# Minibinder mutations against a pyridoxamine 5'-phosphate oxidase domain protein

The target is a pyridoxamine 5'-phosphate oxidase N-terminal domain-containing protein.

Target sequence: MTNVEKISEFLTQAKVFTFLTVDNGQPKGRPFGFHLVDGDRIYFGTGTFKNCFKQLSADPHVEVMAVNGGKFMRYDGLAKIVKDDALLAKVHEAMPQLKETYDKNGWEIVLFYLENGHAEIRGLFEVEEEFDV

Starting binder sequence: MSERERQLEELAEKMRAAGFAEDNVEAIVEVAADDPEILKAGLFYVDNGSADESESDIVDILGRNPHFQRVLKRVQERR

Here is the predicted structure of the unmutated complex.
Amino acid sequence: MTNVEKISEFLTQAKVFTFLTVDNGQPKGRPFGFHLVDGDRIYFGTGTFKNCFKQLSADPHVEVMAVNGGKFMRYDGLAKIVKDDALLAKVHEAMPQLKETYDKNGWEIVLFYLENGHAEIRGLFEVEEEFDV
Amino acid sequence: MSERERQLEELAEKMRAAGFAEDNVEAIVEVAADDPEILKAGLFYVDNGSADESESDIVDILGRNPHFQRVLKRVQERR
């Protein structure tokens, strides 16, 4: 499996994962549930009105943390916002009811990936895998 | 009324008080009725989350859940 596929499989099995941002030096976290693999990148999404979007726009240092079974994964990097209609269409194909809900509420989604990504998958006492993405 | 039914009514009431759209309230409650972990997480989130982000956060988290997609589609088509 490629490194991207390893991360994606872990996120899929965890189902819900934590997205961490920096708010003026203070760590902030909230649950996320969506990712999309396209090419050699893993994309995430958030509404433009959310605090985490404002935070990652001001300071791109971010981390994804996921737990599955007796293991957890950290995946950190620099959030890079993308504007890509073809990619957005893939998100809408995966979650068509999400698109309708966003449209009804006047919400706008943006997509981003982690540039200079680094991941580790850990058991309780040791790093089992560690790699750059 | 069972404790579970009371919790589902509490979840719906709190989501409405927080300003959730009725389509989303109906879909989230129906999914929570069939999944105790979703009910527990939903109650925790409406009690502790940011009022102006909680609706979109819950919808985003459930976005790929097949049950939520089916229920939300049905509810949206009624309107």

All structures and binding effects here are predicted by computation, and none is measured in an experiment.

Step 1. With the binder mutations A21Y and E53L, the modelled interaction gets weaker. In the parent sequence, loop residue Ala21 has no steady contact, while Glu53 in helix 4 lies against target Lys50 and Asn51 and hydrogen-bonds to the latter. Leucine cannot make such side-chain bonds, a possible cost, but the variant has no reliable pose to confirm this.

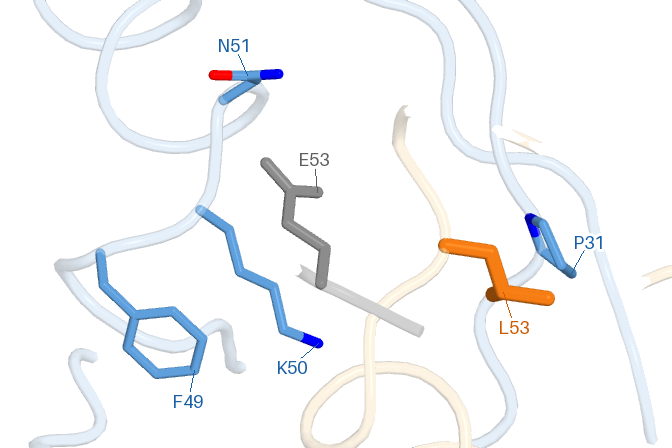
E53L, overlaid on the parent pose near target Lys50 and Asn51, with the old side chain gray, the new one orange and target residues blue. These views use one predicted model apiece and draw its polar contacts as dashes; the text counts only contacts that most of the models share.

Step 2. E55K with L72D is expected to give a weaker binder. Glu55 rests on target Trp107, and Leu72 in helix 5 on target Gln97. The pair reverses one charge and replaces a nonpolar contact residue with an acid; with the new pose uncertain, either could be responsible.

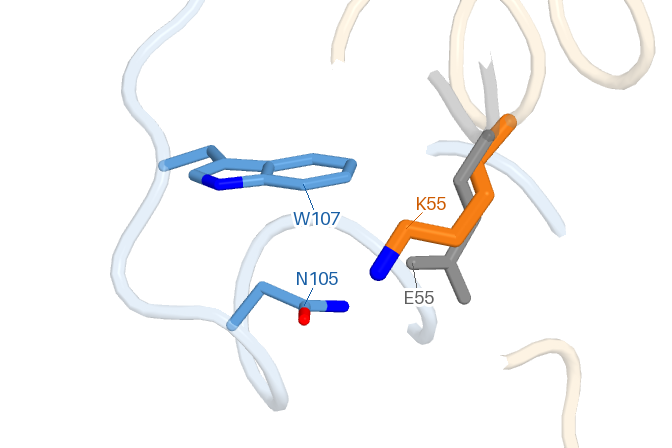
E55K beside target Asn105 and Trp107.

Step 3. E55D and D57E make the modelled interaction much weaker. Both keep their charge, but the side chain touching target Trp107 shortens and the one salt-bridged to target Lys50 lengthens. No dependable pose emerges, though the result suggests that reach matters as well as charge.

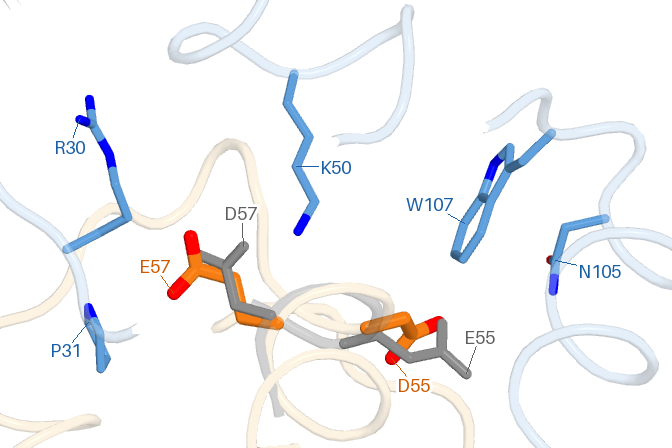
D57E and E55D with target Lys50 and Trp107.

Step 4. A weaker binder is predicted for D23Y with Q69I. Asp23 in helix 2 forms a salt bridge with target Lys104, and Gln69 hydrogen-bonds to the backbone of target Ala94. Tyrosine lacks the charge and isoleucine the amide, plausible losses in a variant that cannot be placed with confidence.

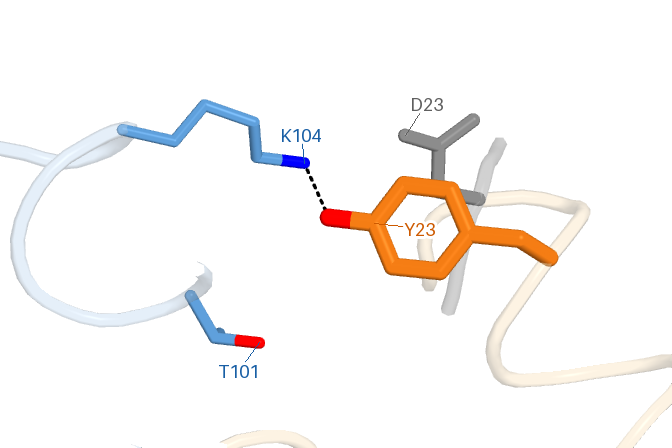
D23Y near target Thr101 and Lys104.

Step 5. On introducing E55R and L72Q, the modelled interaction gets weaker. The parent's contacts with target Trp107 and Gln97 cannot be followed into a trustworthy new pose. As in step 2, a basic residue at 55 accompanies a polar one at 72, so their effects remain entangled.

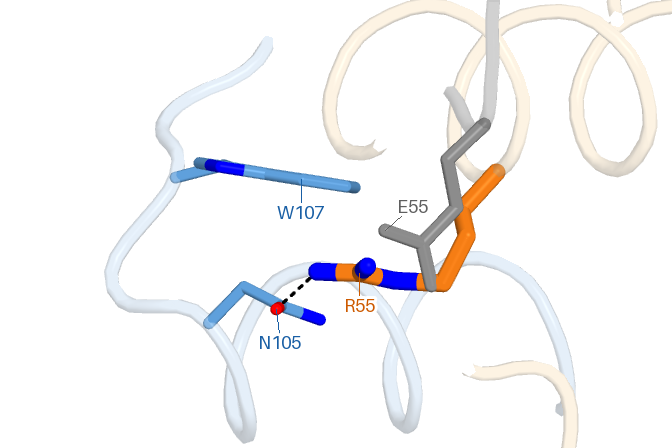
E55R beside target Asn105 and Trp107.

Step 6. S56G with I61L is expected to be a stronger binder, and becomes the parent sequence. Ser56 lies against target Phe49 and Trp107, whereas Gly56 only grazes Lys50 and Trp107. Ile61 touches target Pro31, while Leu61 also reaches Val16 and Phe32, suggesting that its more distant branch point suits this nonpolar patch. The binder shifts: its Asn24 bonds to target Gln97, Asp35 pairs with target Lys15, and Ala41 meets target Pro31. The Asp23 salt bridge and some Glu53 contacts disappear.

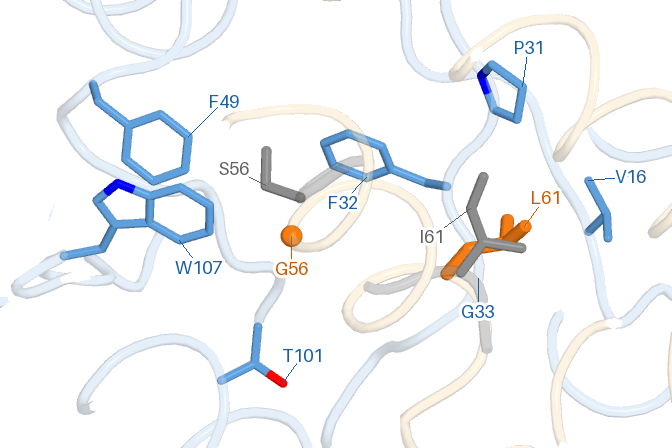
I61L and S56G with target Val16, Pro31, Phe32, Phe49 and Trp107.

Step 7. D60N and L61I leave the modelled interaction far weaker. Asp60 in helix 4 salt-bridges to target Lys50 and hydrogen-bonds to target Tyr102. Asparagine removes that charge, while isoleucine undoes the change at the Val16 patch of the target. Both may contribute, but the pose is unresolved.

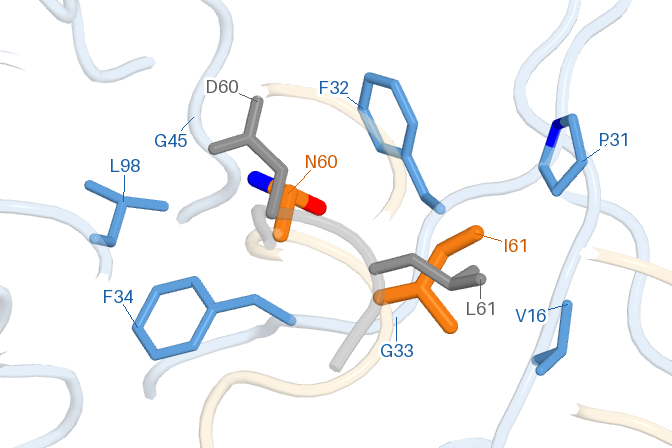
L61I and D60N among target Val16, Pro31, Phe32, Gly45 and Leu98.

Step 8. The G63S and Q76N variant is expected to be a much weaker binder. Gly63 scarcely meets target Ala94 and Met95, while Ser63 sits against Met95 and Leu98, perhaps an awkward setting for a hydroxyl. Meanwhile, the shorter Asn76 loses the hydrogen bond from Gln76 to target Gln97.

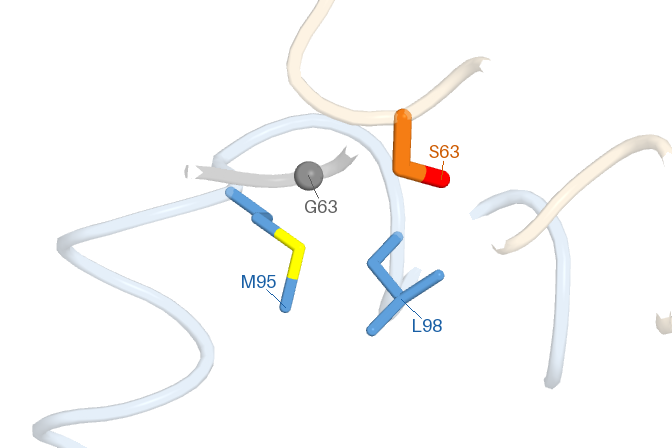
G63S beside target Met95 and Leu98.

Step 9. With D60E and R64A, the modelled interaction gets much stronger, and both are carried forward. Glu60 keeps the links to target Lys50 and Tyr102, adds hydrogen bonds to the target backbone at Thr46 and Gly47, and touches Thr46 and Leu98. Its extra methylene plausibly supplies the reach. Loop residue Ala64 still touches target Phe34 and Met95, but gives up arginine's contact with Ala94 and bond to the His35 backbone. The binder's Gly56 backbone also bonds to target Tyr102. Neither mutation is tested alone.

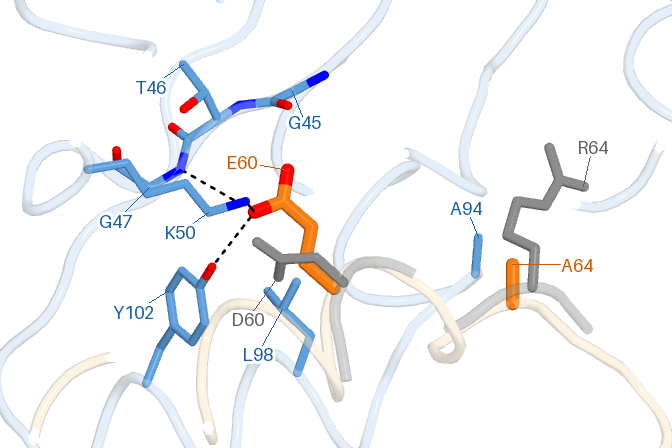
D60E and R64A with target Thr46, Gly47, Lys50, Ala94, Leu98 and Tyr102.

Step 10. A41K together with G63W gives a far weaker predicted binder. Ala41 in helix 3 sits on target Pro31, and Gly63 lies just off target Ala94 and Met95. Large side chains could crowd either site, although no credible pose is available to show it.

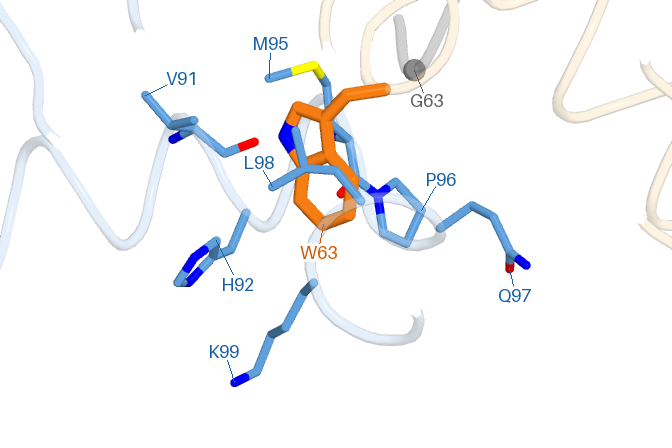
G63W, overlaid on the parent pose, near target Met95, Gln97 and Leu98.

Step 11. After Y45K and G63T, the modelled interaction is much weaker. Tyr45 in helix 3 covers target Arg30 and Pro31 and bonds to the Pro31 backbone. Lysine would bring a positive charge near that arginine, and threonine adds bulk where glycine had none. The binder's placement is uncertain, so these explanations are tentative.

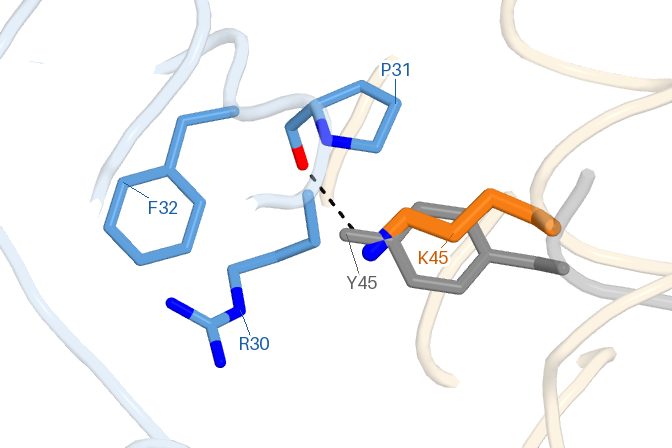
Y45K near target Arg30, Pro31 and Phe32.

Step 12. A64L with F68I is expected to be a far weaker binder. Ala64 contacts target Phe34 and Met95, and Phe68 in helix 5 lies on target Gln97. Size alone is an unlikely explanation at 64, which once held arginine. Shape or the lost ring may matter, but no firm pose settles the question.

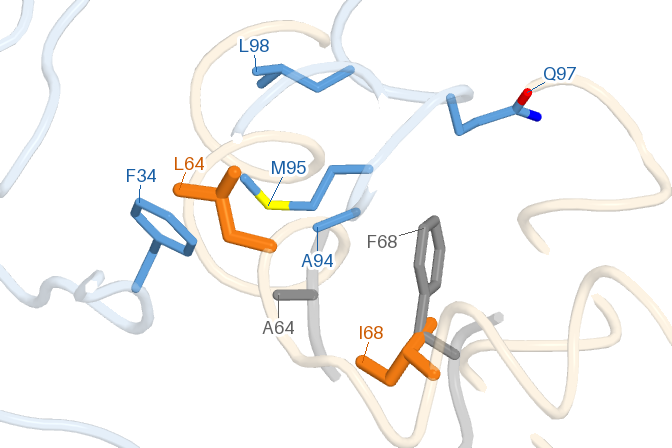
A64L and F68I with target Phe34, Met95 and Gln97.

Step 13. The modelled interaction gets much weaker with E53L and E60P. Glu53 here touches target Phe49, while Glu60 holds the polar network around target Lys50. Proline offers no carboxylate and tends to disrupt helices, making it the likelier culprit, though the variant yields no reliable pose.

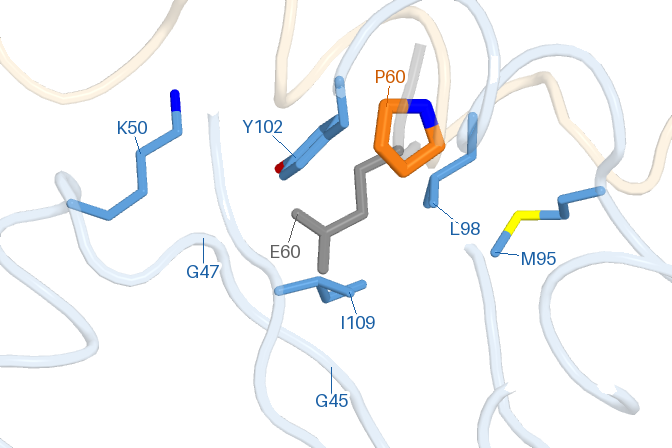
E60P among target Gly47, Lys50, Leu98 and Tyr102.

Step 14. N24L and D57S produce what is expected to be a stronger binder, the new parent sequence. Leu24 in helix 2 keeps asparagine's packing on target Gln97 without its hydrogen bonds to Gln97 and Thr101. Ser57 replaces a salt bridge to target Lys50 with a hydrogen bond. Binder Asp52 gains target Trp107, and Glu53 returns from target Phe49 to Lys50 and Asn51, while Val59 loses target Gln97 and Leu98. These exchanges do not clearly explain the gain, though less acid crowding around Lys50 may help.

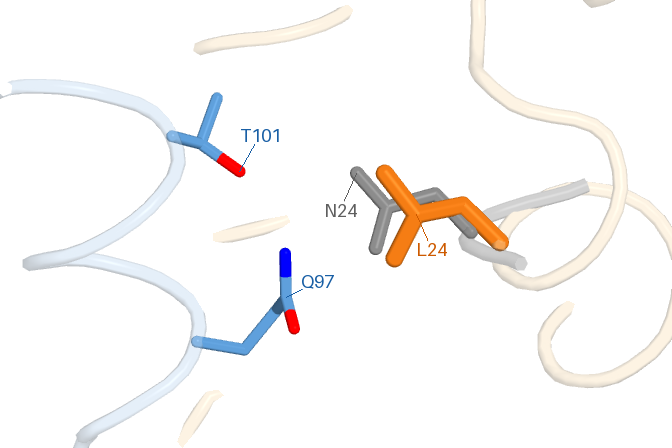
N24L beside target Gln97 and Thr101.

Step 15. With L61F and F68M, a much weaker binder is predicted. Leu61 fits against target Val16, Pro31 and Phe32, where a rigid ring may be too bulky, and Met68 removes the aromatic face lying on target Gln97. The new contacts cannot be assigned with confidence.

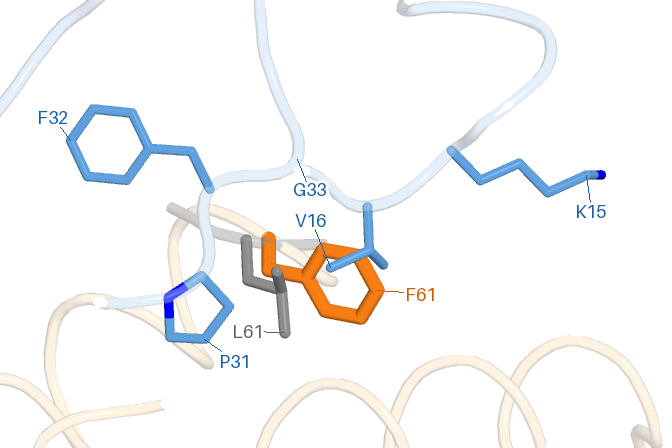
L61F near target Val16, Pro31 and Phe32.

Step 16. A41V and D52Y make the modelled interaction far weaker. Val41 touches target Pro31 as alanine does. Tyr52 in helix 4 adds a hydrogen bond to target Trp107 but loses aspartate's contact with Phe49. Binder Glu55 gains a salt bridge to target Lys104, among other changes, yet Phe44 and Tyr45 both leave target Arg30, and Glu53 leaves target Lys50. Added bulk may unseat more than it secures.

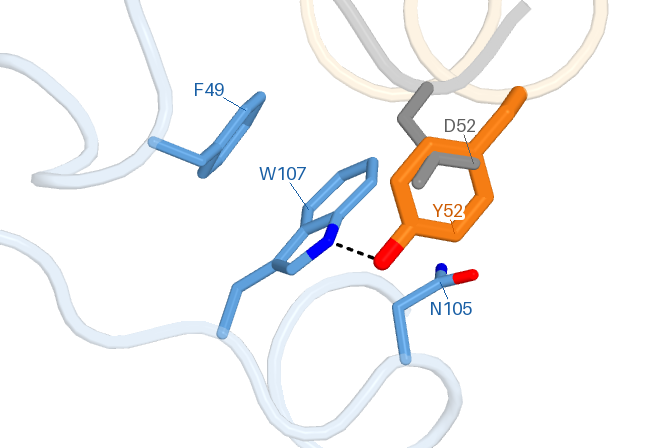
D52Y with target Phe49 and Trp107.

Step 17. Under F44W and E55L, the modelled interaction gets stronger, and both mutations are kept. Trp44 in helix 3 covers target Arg30 and Pro31 as phenylalanine does, with a broader ring. Glu55 touches target Thr101, whereas Leu55 also reaches Trp107, and binder Glu60 gains target Met95. A nonpolar residue plausibly suits that tryptophan better than the charged ones tried at 55, but the credit cannot be divided.

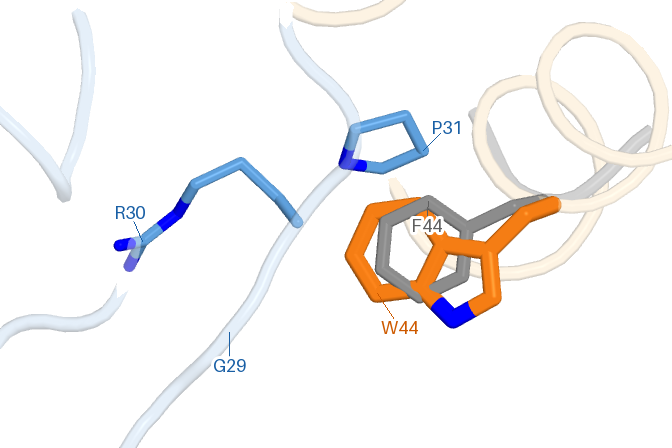
F44W beside target Arg30 and Pro31.

Step 18. L24N with Y45W is expected to be a much weaker binder. Asn24 does not hold leucine's contact with target Gln97. Trp45 still touches target Pro31 but loses Arg30 and the backbone hydrogen bond, presumably for want of tyrosine's hydroxyl. Binder Glu37 also leaves target Val16, and Val59 trades target Tyr102 for Leu98.

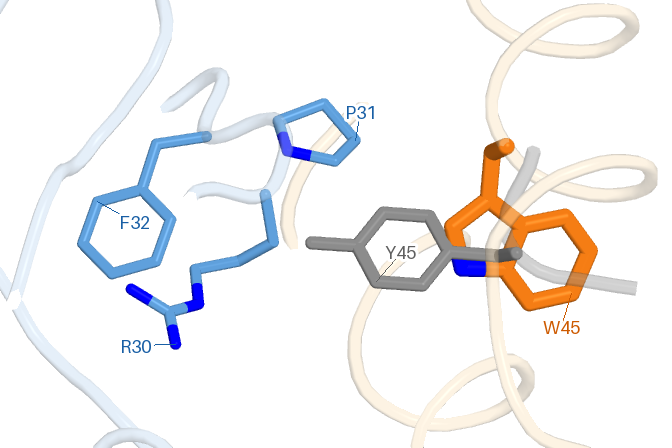
Y45W near target Arg30, Pro31 and Phe32.

Step 19. Introducing E37F and A41F in helix 3 yields a weaker modelled interaction. Phe37 loses glutamate's contact with target Val16, while Phe41 touches Val16 as well as alanine's partner, Pro31. The salt bridge from binder Asp35 to target Lys15 disappears, as does the Glu60 contact with target Met95, suggesting that the rings disturb the fit.

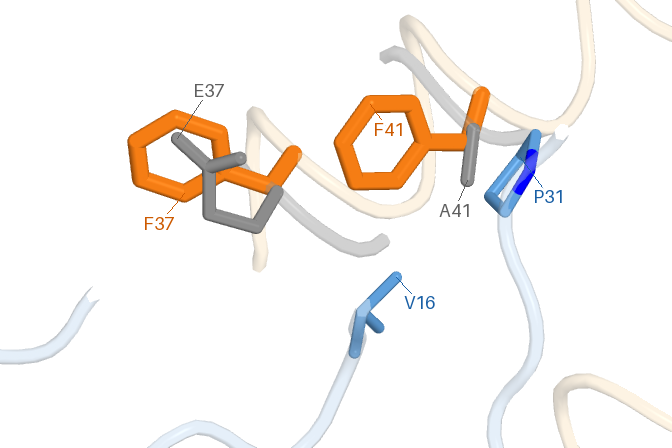
A41F and E37F with target Val16 and Pro31.

The best design is that of step 17, carrying N24L, F44W, E55L, S56G, D57S, D60E, I61L and R64A. It has a confidently modelled interface and is expected to be a much stronger binder than the starting sequence.

Final binder sequence: MSERERQLEELAEKMRAAGFAEDLVEAIVEVAADDPEILKAGLWYVDNGSADESLGSIVELLGANPHFQRVLKRVQERR

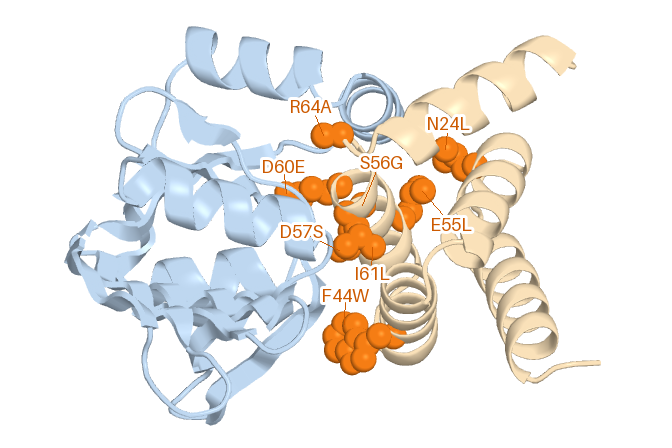
The final complex, with the target pale blue, the binder pale orange and side chains that differ from the start as orange spheres.

The predictions favor an interface carried by binder helices 3 and 4, although paired mutations leave each individual preference an inference. Around target Val16, Arg30, Pro31 and Phe32, they favor leucine at 61, alanine at 41, a broad ring at 44 and a hydrogen-bonding tyrosine at 45. Target Lys50 is best met by glutamate at 60, supported by Ser57 and Glu53. Glu60 retains its salt bridge in the final model, though not the hydrogen bonds of step 9. Leucine at 55 suits target Thr101 and Trp107, and Gly56 offers its backbone to target Tyr102. Binder Leu24, Phe68 and Leu72 rest on target Gln97, with Ala64 on target Phe34 and Asp35 paired with target Lys15.

The predictions disfavor variants that enlarge Ala41 or Gly63, remove the acid at 60, put a basic residue at 55, or replace Tyr45, Leu61 or Phe68. A new local contact is no assurance of a stronger modelled interaction, especially when established contacts are lost elsewhere.